Q: The target is a redoxin domain protein from Hippea: MRKVALIFLFTILLAGISQAKTVQMGLDSPYFGNSKHIDVADFVGKKPLVLIFFYPECTPCEKSVPVLNNLYKTYKDKIYIIGISLSRDRYEIGDFIKENHPLYPIYRISDKGDLRNVGGILATPTVVVIDKNGKVAKKLIGKHGCSYLKKTIDKIIKEG

The starting design is a 64-residue minibinder: VRYLYDDDEDYEHIFEMELSDDGKWLIYPLGGKVFKDSEELREYMMKKLEEDEDDYDSYYHIVR

The two are predicted to dock like this:
């Protein structure tokens, strides 16, 4: 009985010392005929993860795609980059993809309640960098600037 | 926590958030302003867009 109680207490202690969780956020495919569902947490553990939050009809989001495509090509083997639409409308997302040609994968958020897991999204575009441990390392709000975003990514790659 | 300034670029419209050592979010714009919470930052961002009506679509789109 005491040895069983110690094992039970050890199990409870491990659960109690599990501090911040890996960022979780359900994602769906934006493509018609595709019912794929994944989680942001599925990308954690190997490389830094760059989340690009956007709305399809957001002018500064559209203007950001060329910069993000360049980052995707430059860092493809060192980071994950994914786009996350805050709109679930497949026609709006489809138009965005056709007009702007993002090279990185595009998903749509399954449940906006999960935005709390990255501290909320106040504006788009917003870049959220998730470290290898699944924690938010940086959050950058606004469209600017290729050189600044590169500096941020390079710093995180060096640290990670 | 720090702000970033680049001589070649205007970072006033880029907002950096950093996780503090005690697990709370520090929210501030580049250029040195510090906001106590996301509501104060949101109000600043909305006011900034209203003041800069010619370029308001160039920087960010406020989430409802």
């Amino acid at each position: 009985m005491r040895k069983v109680a110690l094992i039970f207490l050890f199990t409870i202690l491990l659960a109690g010392i599990s501090q911040a969780k890996t960022v979780q956020m359900g994602l769906d495919s934006p493509y018609f005929g595709n019912s794929k569902h994944i989680d942001v947490a599925d990308f954690v553990g190997k490389k830094p993860l760059v989340l690009i939050f956007f709305y399809p009809e957001c002018t500064p989001c559209e203007k950001s795609v060329p910069v993000l495509n360049n980052l995707y090509k430059t860092y493809k083997d060192k980071i994950y980059i994914i786009g996350i639409s805050l709109s679930r409308d497949r026609y709006e997302i489809g138009d965005f993809i056709k007009e702007n040609h993002p090279l990185y994968p595009i998903y749509r958020i399954s449940d906006k309640g999960d935005l709390r897991n990255v501290g909320g999204i106040l504006a788009t575009p917003t870049v959220v960098v998730i470290d290898k441990n699944g924690k938010v390392a940086k959050k950058l709000i606004g469209k600017h600037g290729c050189s600044y975003l590169k500096k941020t990514i390079d710093k995180i790659i060096k640290e990670g | 926590v720090r702000y970033l300034y680049d001589d070649d670029e205007d970072y006033e419209h880029i907002f950096e958030m950093e996780l503090s050592d005690d697990g709370k979010w520090l929210i501030y714009p580049l250029g040195g302003k510090v906001f106590k919470d996301s509501e104060e930052l949101r109000e600043y961002m909305m006011k900034k867009l209203e003041e800069d009506e010619d370029d308001y679509d160039s920087y960010y789109h406020i989430v409802r």

Where is the site?

A: It spans the target's A137–I141 strand, the adjoining loop and helix through Y148, the loop around L122 and A123, and a patch including C58, P60 and K63. The starting design has no reliable placement there. All structures and outcomes here are computed, not measured in an assay.

Q: Is the binder predicted to be worse after D55I/S58N/Y59H?

A: No, it is predicted to bind better, and becomes the template, the design that further substitutions build on. All three sit in helix 2. H59 forms a backbone hydrogen bond with target K143, N58 hydrogen-bonds to target K63, and I55 grazes target P60. The credit cannot be divided among them.

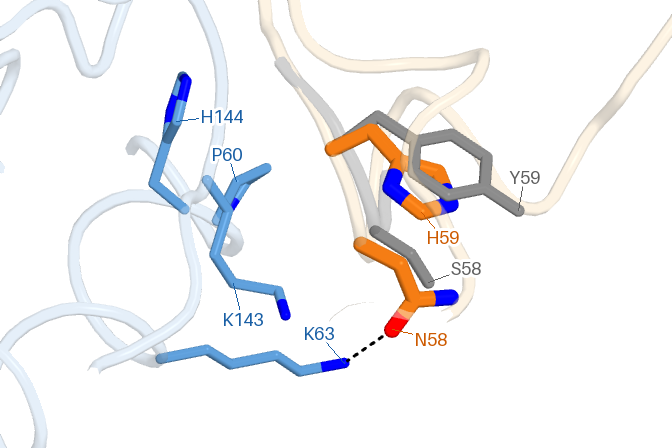
Y59H and S58N near target P60, K63 and K143, with old side chains gray, new ones orange and target residues blue. Here and below, any dashes link polar atoms that lie close in one sampled model; a bond that most other predictions lack is treated as absent in the text.

Q: Which way does D8Y/F15I/L41V shift affinity?

A: Downward; affinity likely drops, so the template stays. Loop position 8 loses a faint touch on target H144. In strand 1, I15 still meets target I141, and in helix 1, V41 still meets target L122, but these smaller side chains may fit less snugly. Binder D57 also loses its backbone hydrogen bond to target K63.

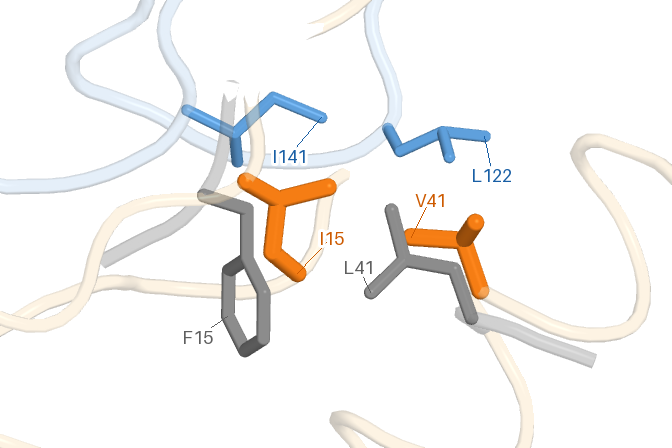
F15I and L41V beside target I141 and L122.

Q: What is the expected outcome of E16N/Y60F/H61L?

A: Likely much impaired, with no dependable pose. In the template, strand residue E16 forms a salt bridge with target K138 and a hydrogen bond with target Y148; shorter, neutral asparagine cannot supply that charge. Loop residues Y60, against target A123, and H61, against target C58 and P60, change too, so the cause is uncertain.

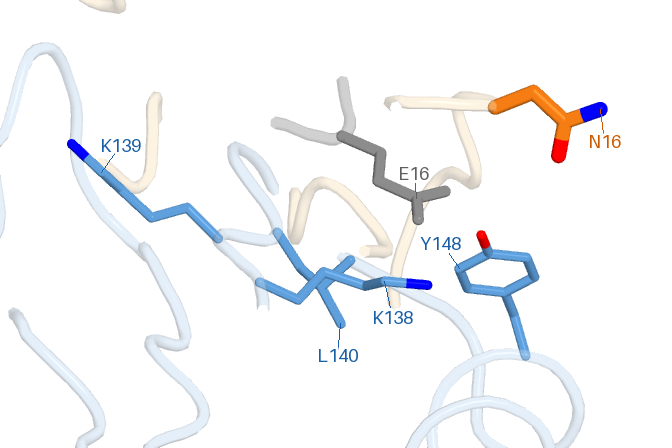
E16N laid onto the template's pose, near target K138, L140 and Y148.

Q: Does D8Q/F15I/H61L make a worse binder?

A: Yes, far worse by prediction, and it cannot be placed reliably. D8 hardly meets the target, whereas F15 and H61 both pack against it and pair their backbones with target I141 and T124, respectively. Removing both rings may loosen two anchors at once.

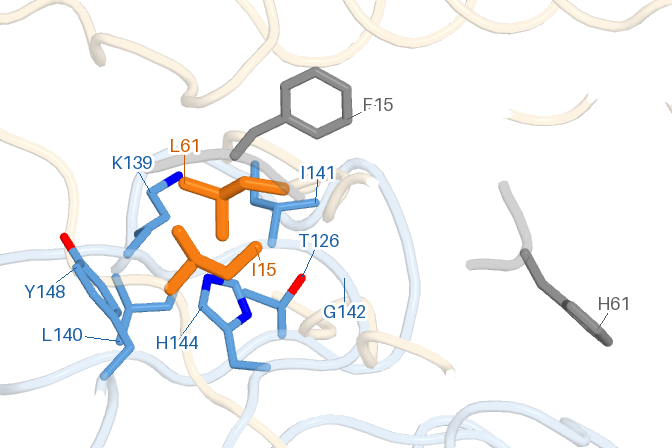
H61L and F15I overlaid on the template's pose, with target T126, I141 and H144.

Q: Predict the direction for L4F/L41Y/Y60F.

A: Sharply downward; affinity likely falls, and the pose becomes uncertain. Loop residue L4 has no stable contact to lose, while L41 rests on target L122 and Y60 on target A123. Tyrosine may be too bulky at 41, though this mutant does not isolate it.

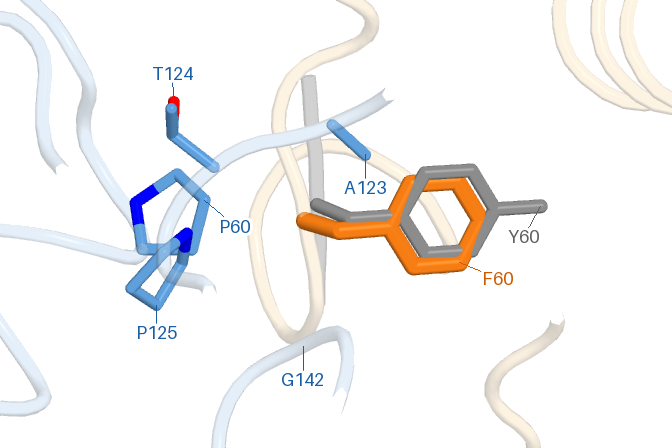
Y60F near target P60, A123 and P125.

Q: How should M17Q/Y56D/Y60F compare with the template?

A: Binding is likely impaired. In strand 1, Q17 keeps methionine's contacts with target K139 and I141 and adds a hydrogen bond to that lysine. D56 in helix 2 still skims target T59 and P60, and F60 stays on target A123. Elsewhere, binder H61 slips off target P60 and binder V63 off target L86, which may outweigh the new bond.

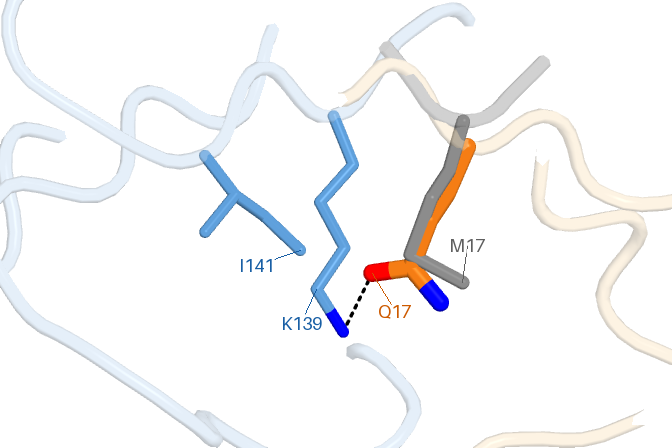
M17Q beside target K139 and I141.

Q: Is binding worse after I14M/S38Q?

A: No, it is predicted to be better, and this mutant becomes the template. Loop residue M14 lies against target H144, as isoleucine does. In helix 1, S38 only brushes target L122, while the longer Q38 hydrogen-bonds to the backbone of target G119. That reach may help, as may new packing of binder M45 against target I141.

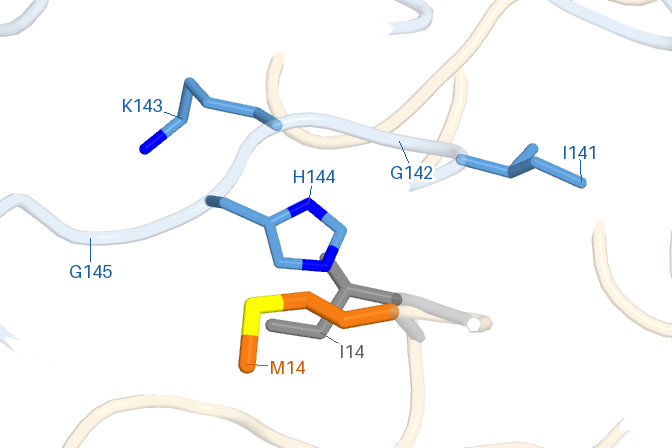
I14M near target I141, K143 and H144.

Q: Where does Y3L/Y5F/F15M move affinity?

A: Likely far downward. Two loop tyrosines give up their contacts: Y3 a light one with target C146 and K150, and Y5 its packing against target G145. M15 keeps the contacts with target I141, but binder D57's bond to target K63 disappears. Several small losses may add up.

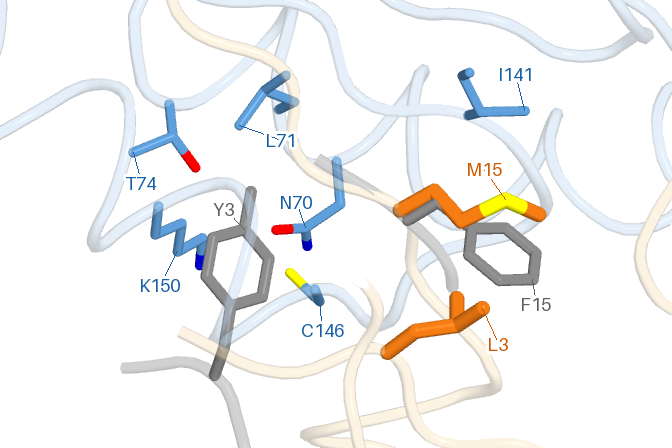
F15M and Y3L with target I141, C146 and K150.

Q: What is expected of M17W/E18T/V63L?

A: Binding is likely comparable, and the template is kept. W17 retains the backbone bond with target K139 and trades target I141 for V136 and K138. Its strand neighbor T18 loses a salt bridge to target K138. Loop residue L63 occupies valine's hydrophobic patch and also reaches target T124. Gains and losses may cancel.

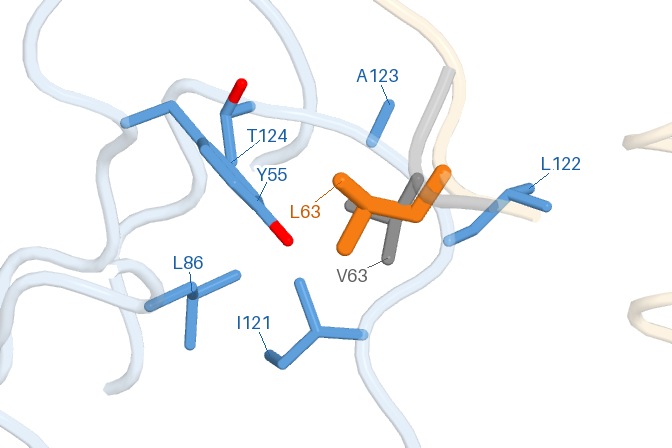
V63L among target Y55, L86, I121, L122, A123 and T124.

Q: Is Y3R/M45Y/Y56M a worse binder than the template?

A: Yes, it is predicted to be much worse, with no trustworthy placement. Y3 and Y56 make only glancing contacts in the template, but M45 in helix 1 sits against target I141. A rigid tyrosine may not fit where flexible methionine does.

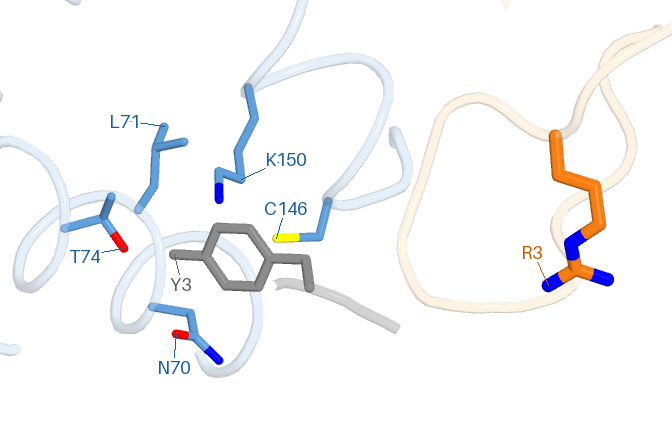
Y3R laid onto the template's pose, near target N70, C146 and K150.

Q: Predict the shift for F15Y/N58G/H59I.

A: Steeply downward; affinity likely drops, and no clear pose emerges. The template residues hydrogen-bond to target I141, K143 and K63. Glycine removes the side chain that reaches the last of these, and both glycine and branched isoleucine could unsettle helix 2.

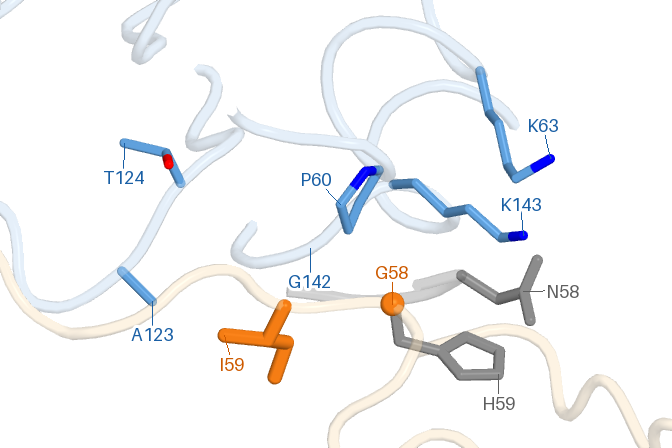
H59I and N58G near target P60, K63 and K143.

Q: What is the expected result of M14H/H61I?

A: Likely greatly impaired. Yet H14 still lies against target H144, and I61 keeps histidine's contacts with target C58, P60 and T124. Only binder M45's packing against target I141 goes, so the contacts do not explain a drop this large.

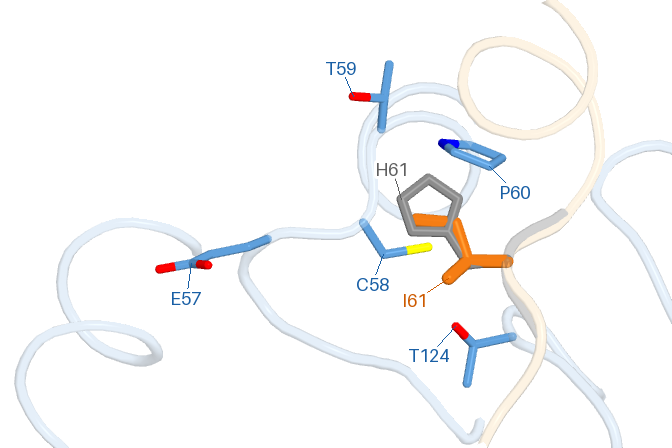
H61I beside target C58, P60 and T124.

Q: Does E9D/M17R weaken binding?

A: Yes, severely, in the prediction. Loop position 9 makes no lasting contact either way. R17 keeps the backbone bond with target K139, but leaves target I141 and brings a positive charge close to that lysine, making repulsion a plausible cause. Binder D57 also lets go of target K63.

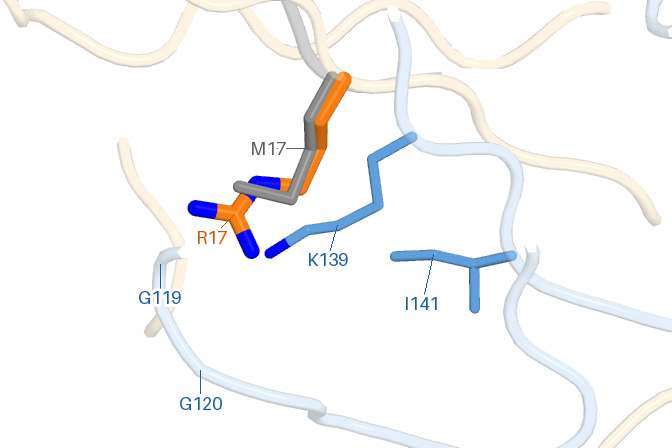
M17R beside target K139 and I141.

Q: Which direction does Y5I/E16Q/Y28F take affinity?

A: Downward; affinity likely drops, and the pose shifts. Q16 keeps the hydrogen bond to target Y148 but loses the salt bridge with target K138, suggesting that the charge matters. However, I5 also leaves target G145, and binder M45 and D57 lose their contacts. Position 28, in strand 2, has no stable contact before or after.

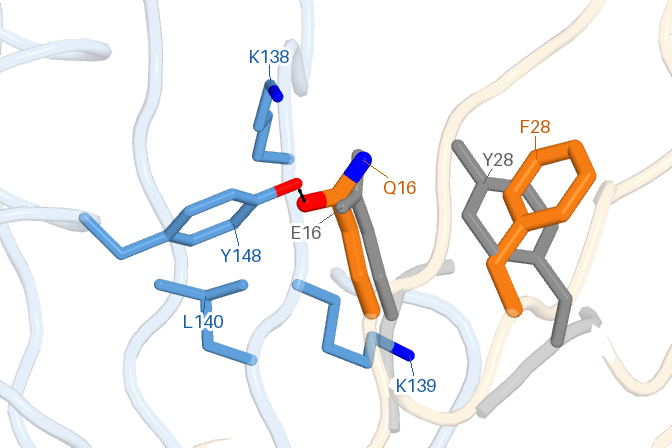
E16Q and Y28F with target K138, L140 and Y148.

Q: How is M14Q/L19I expected to fare?

A: Binding is likely comparable, so neither substitution is kept. Q14 stays against target H144 and adds a hydrogen bond to the backbone of target K143, perhaps offset by the cost of taking an amide out of water. Strand position 19 just grazes target V136 with either residue.

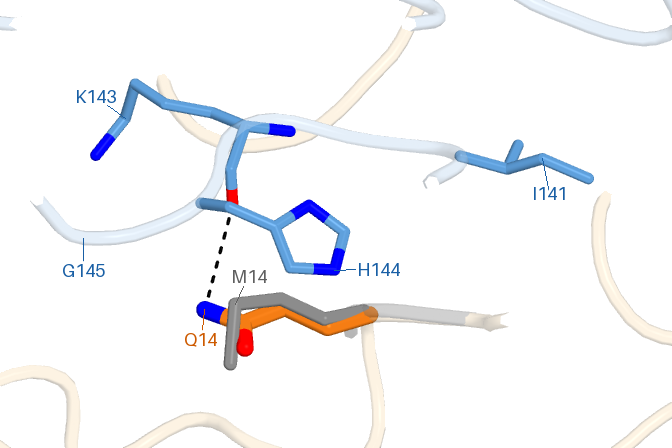
M14Q near target K143 and H144.

Q: Is the binder worse after Y28R/P29N/Y60F?

A: No, it is predicted to bind far better and becomes the template. Positions 28 and 29 in strand 2 make no lasting target contact, and F60 rests on target A123 like tyrosine. Binder F15 gains a backbone hydrogen bond to target H144, while binder W25 leaves target G119 and binder M45 leaves target I141.

These contacts hardly explain so large a gain. Replacing proline, which lacks a backbone NH, may let the sheet settle differently. Y60F also appears in three losing mutants, so its own effect is unresolved.

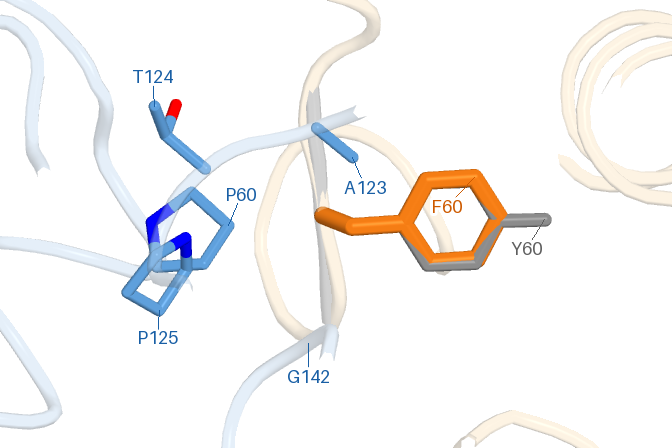
Y60F with target A123, T124, P125 and G142.

Q: Predict the direction for E43A/D57K.

A: Downward; affinity likely drops. Position 43 in helix 1 has no stable contact either way. In helix 2, K57 loses the backbone bond to target K63 and only skims target T59 and P60, possibly because the two lysines repel. Binder F15 also stops packing against target I141, and binder H61 against target P60.

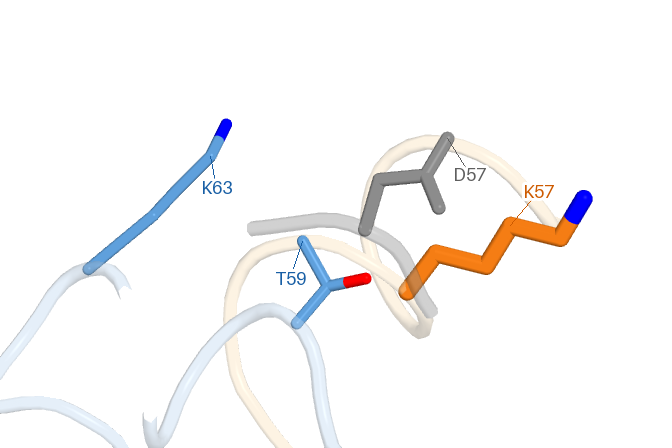
D57K near target T59 and K63.

Q: Which design is best overall?

A: The one carrying I14M/Y28R/P29N/S38Q/D55I/S58N/Y59H/Y60F: VRYLYDDDEDYEHMFEMELSDDGKWLIRNLGGKVFKDQEELREYMMKKLEEDEDIYDNHFHIVR

It has a confidently modelled interface and is predicted to bind far better than the start.

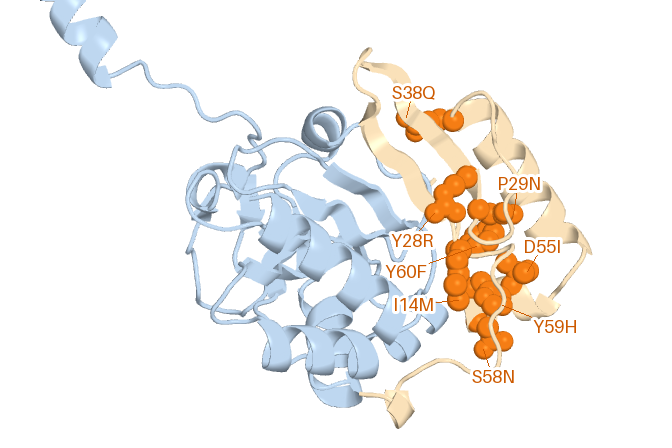
The final complex, with the target pale blue, the binder pale orange and side chains that differ from the start as orange spheres.

Q: What does this target want from a binder?

A: The predictions favor backbone pairing along two stretches: binder F15 and M17 with target I141 and K139, and binder H59, H61 and V63 with target K143, T124 and L122.

Among binder side chains, they favor phenylalanine at 15, histidine at 61, leucine at 41, and valine or leucine at 63. Position 17 appears to suit a hydrophobic residue, with room for tryptophan. The target's lysines are best met by acidic or polar partners, such as binder E16, D57 and N58, while glutamine at 38 reaches the target's backbone. R28, N29 and F60 are favored as a set.

They disfavor positive charge at binder 17 or 57, a neutral amide at 16, and replacing the rings at 15 and 61. Every mutant carries several substitutions, so each of these preferences remains an inference.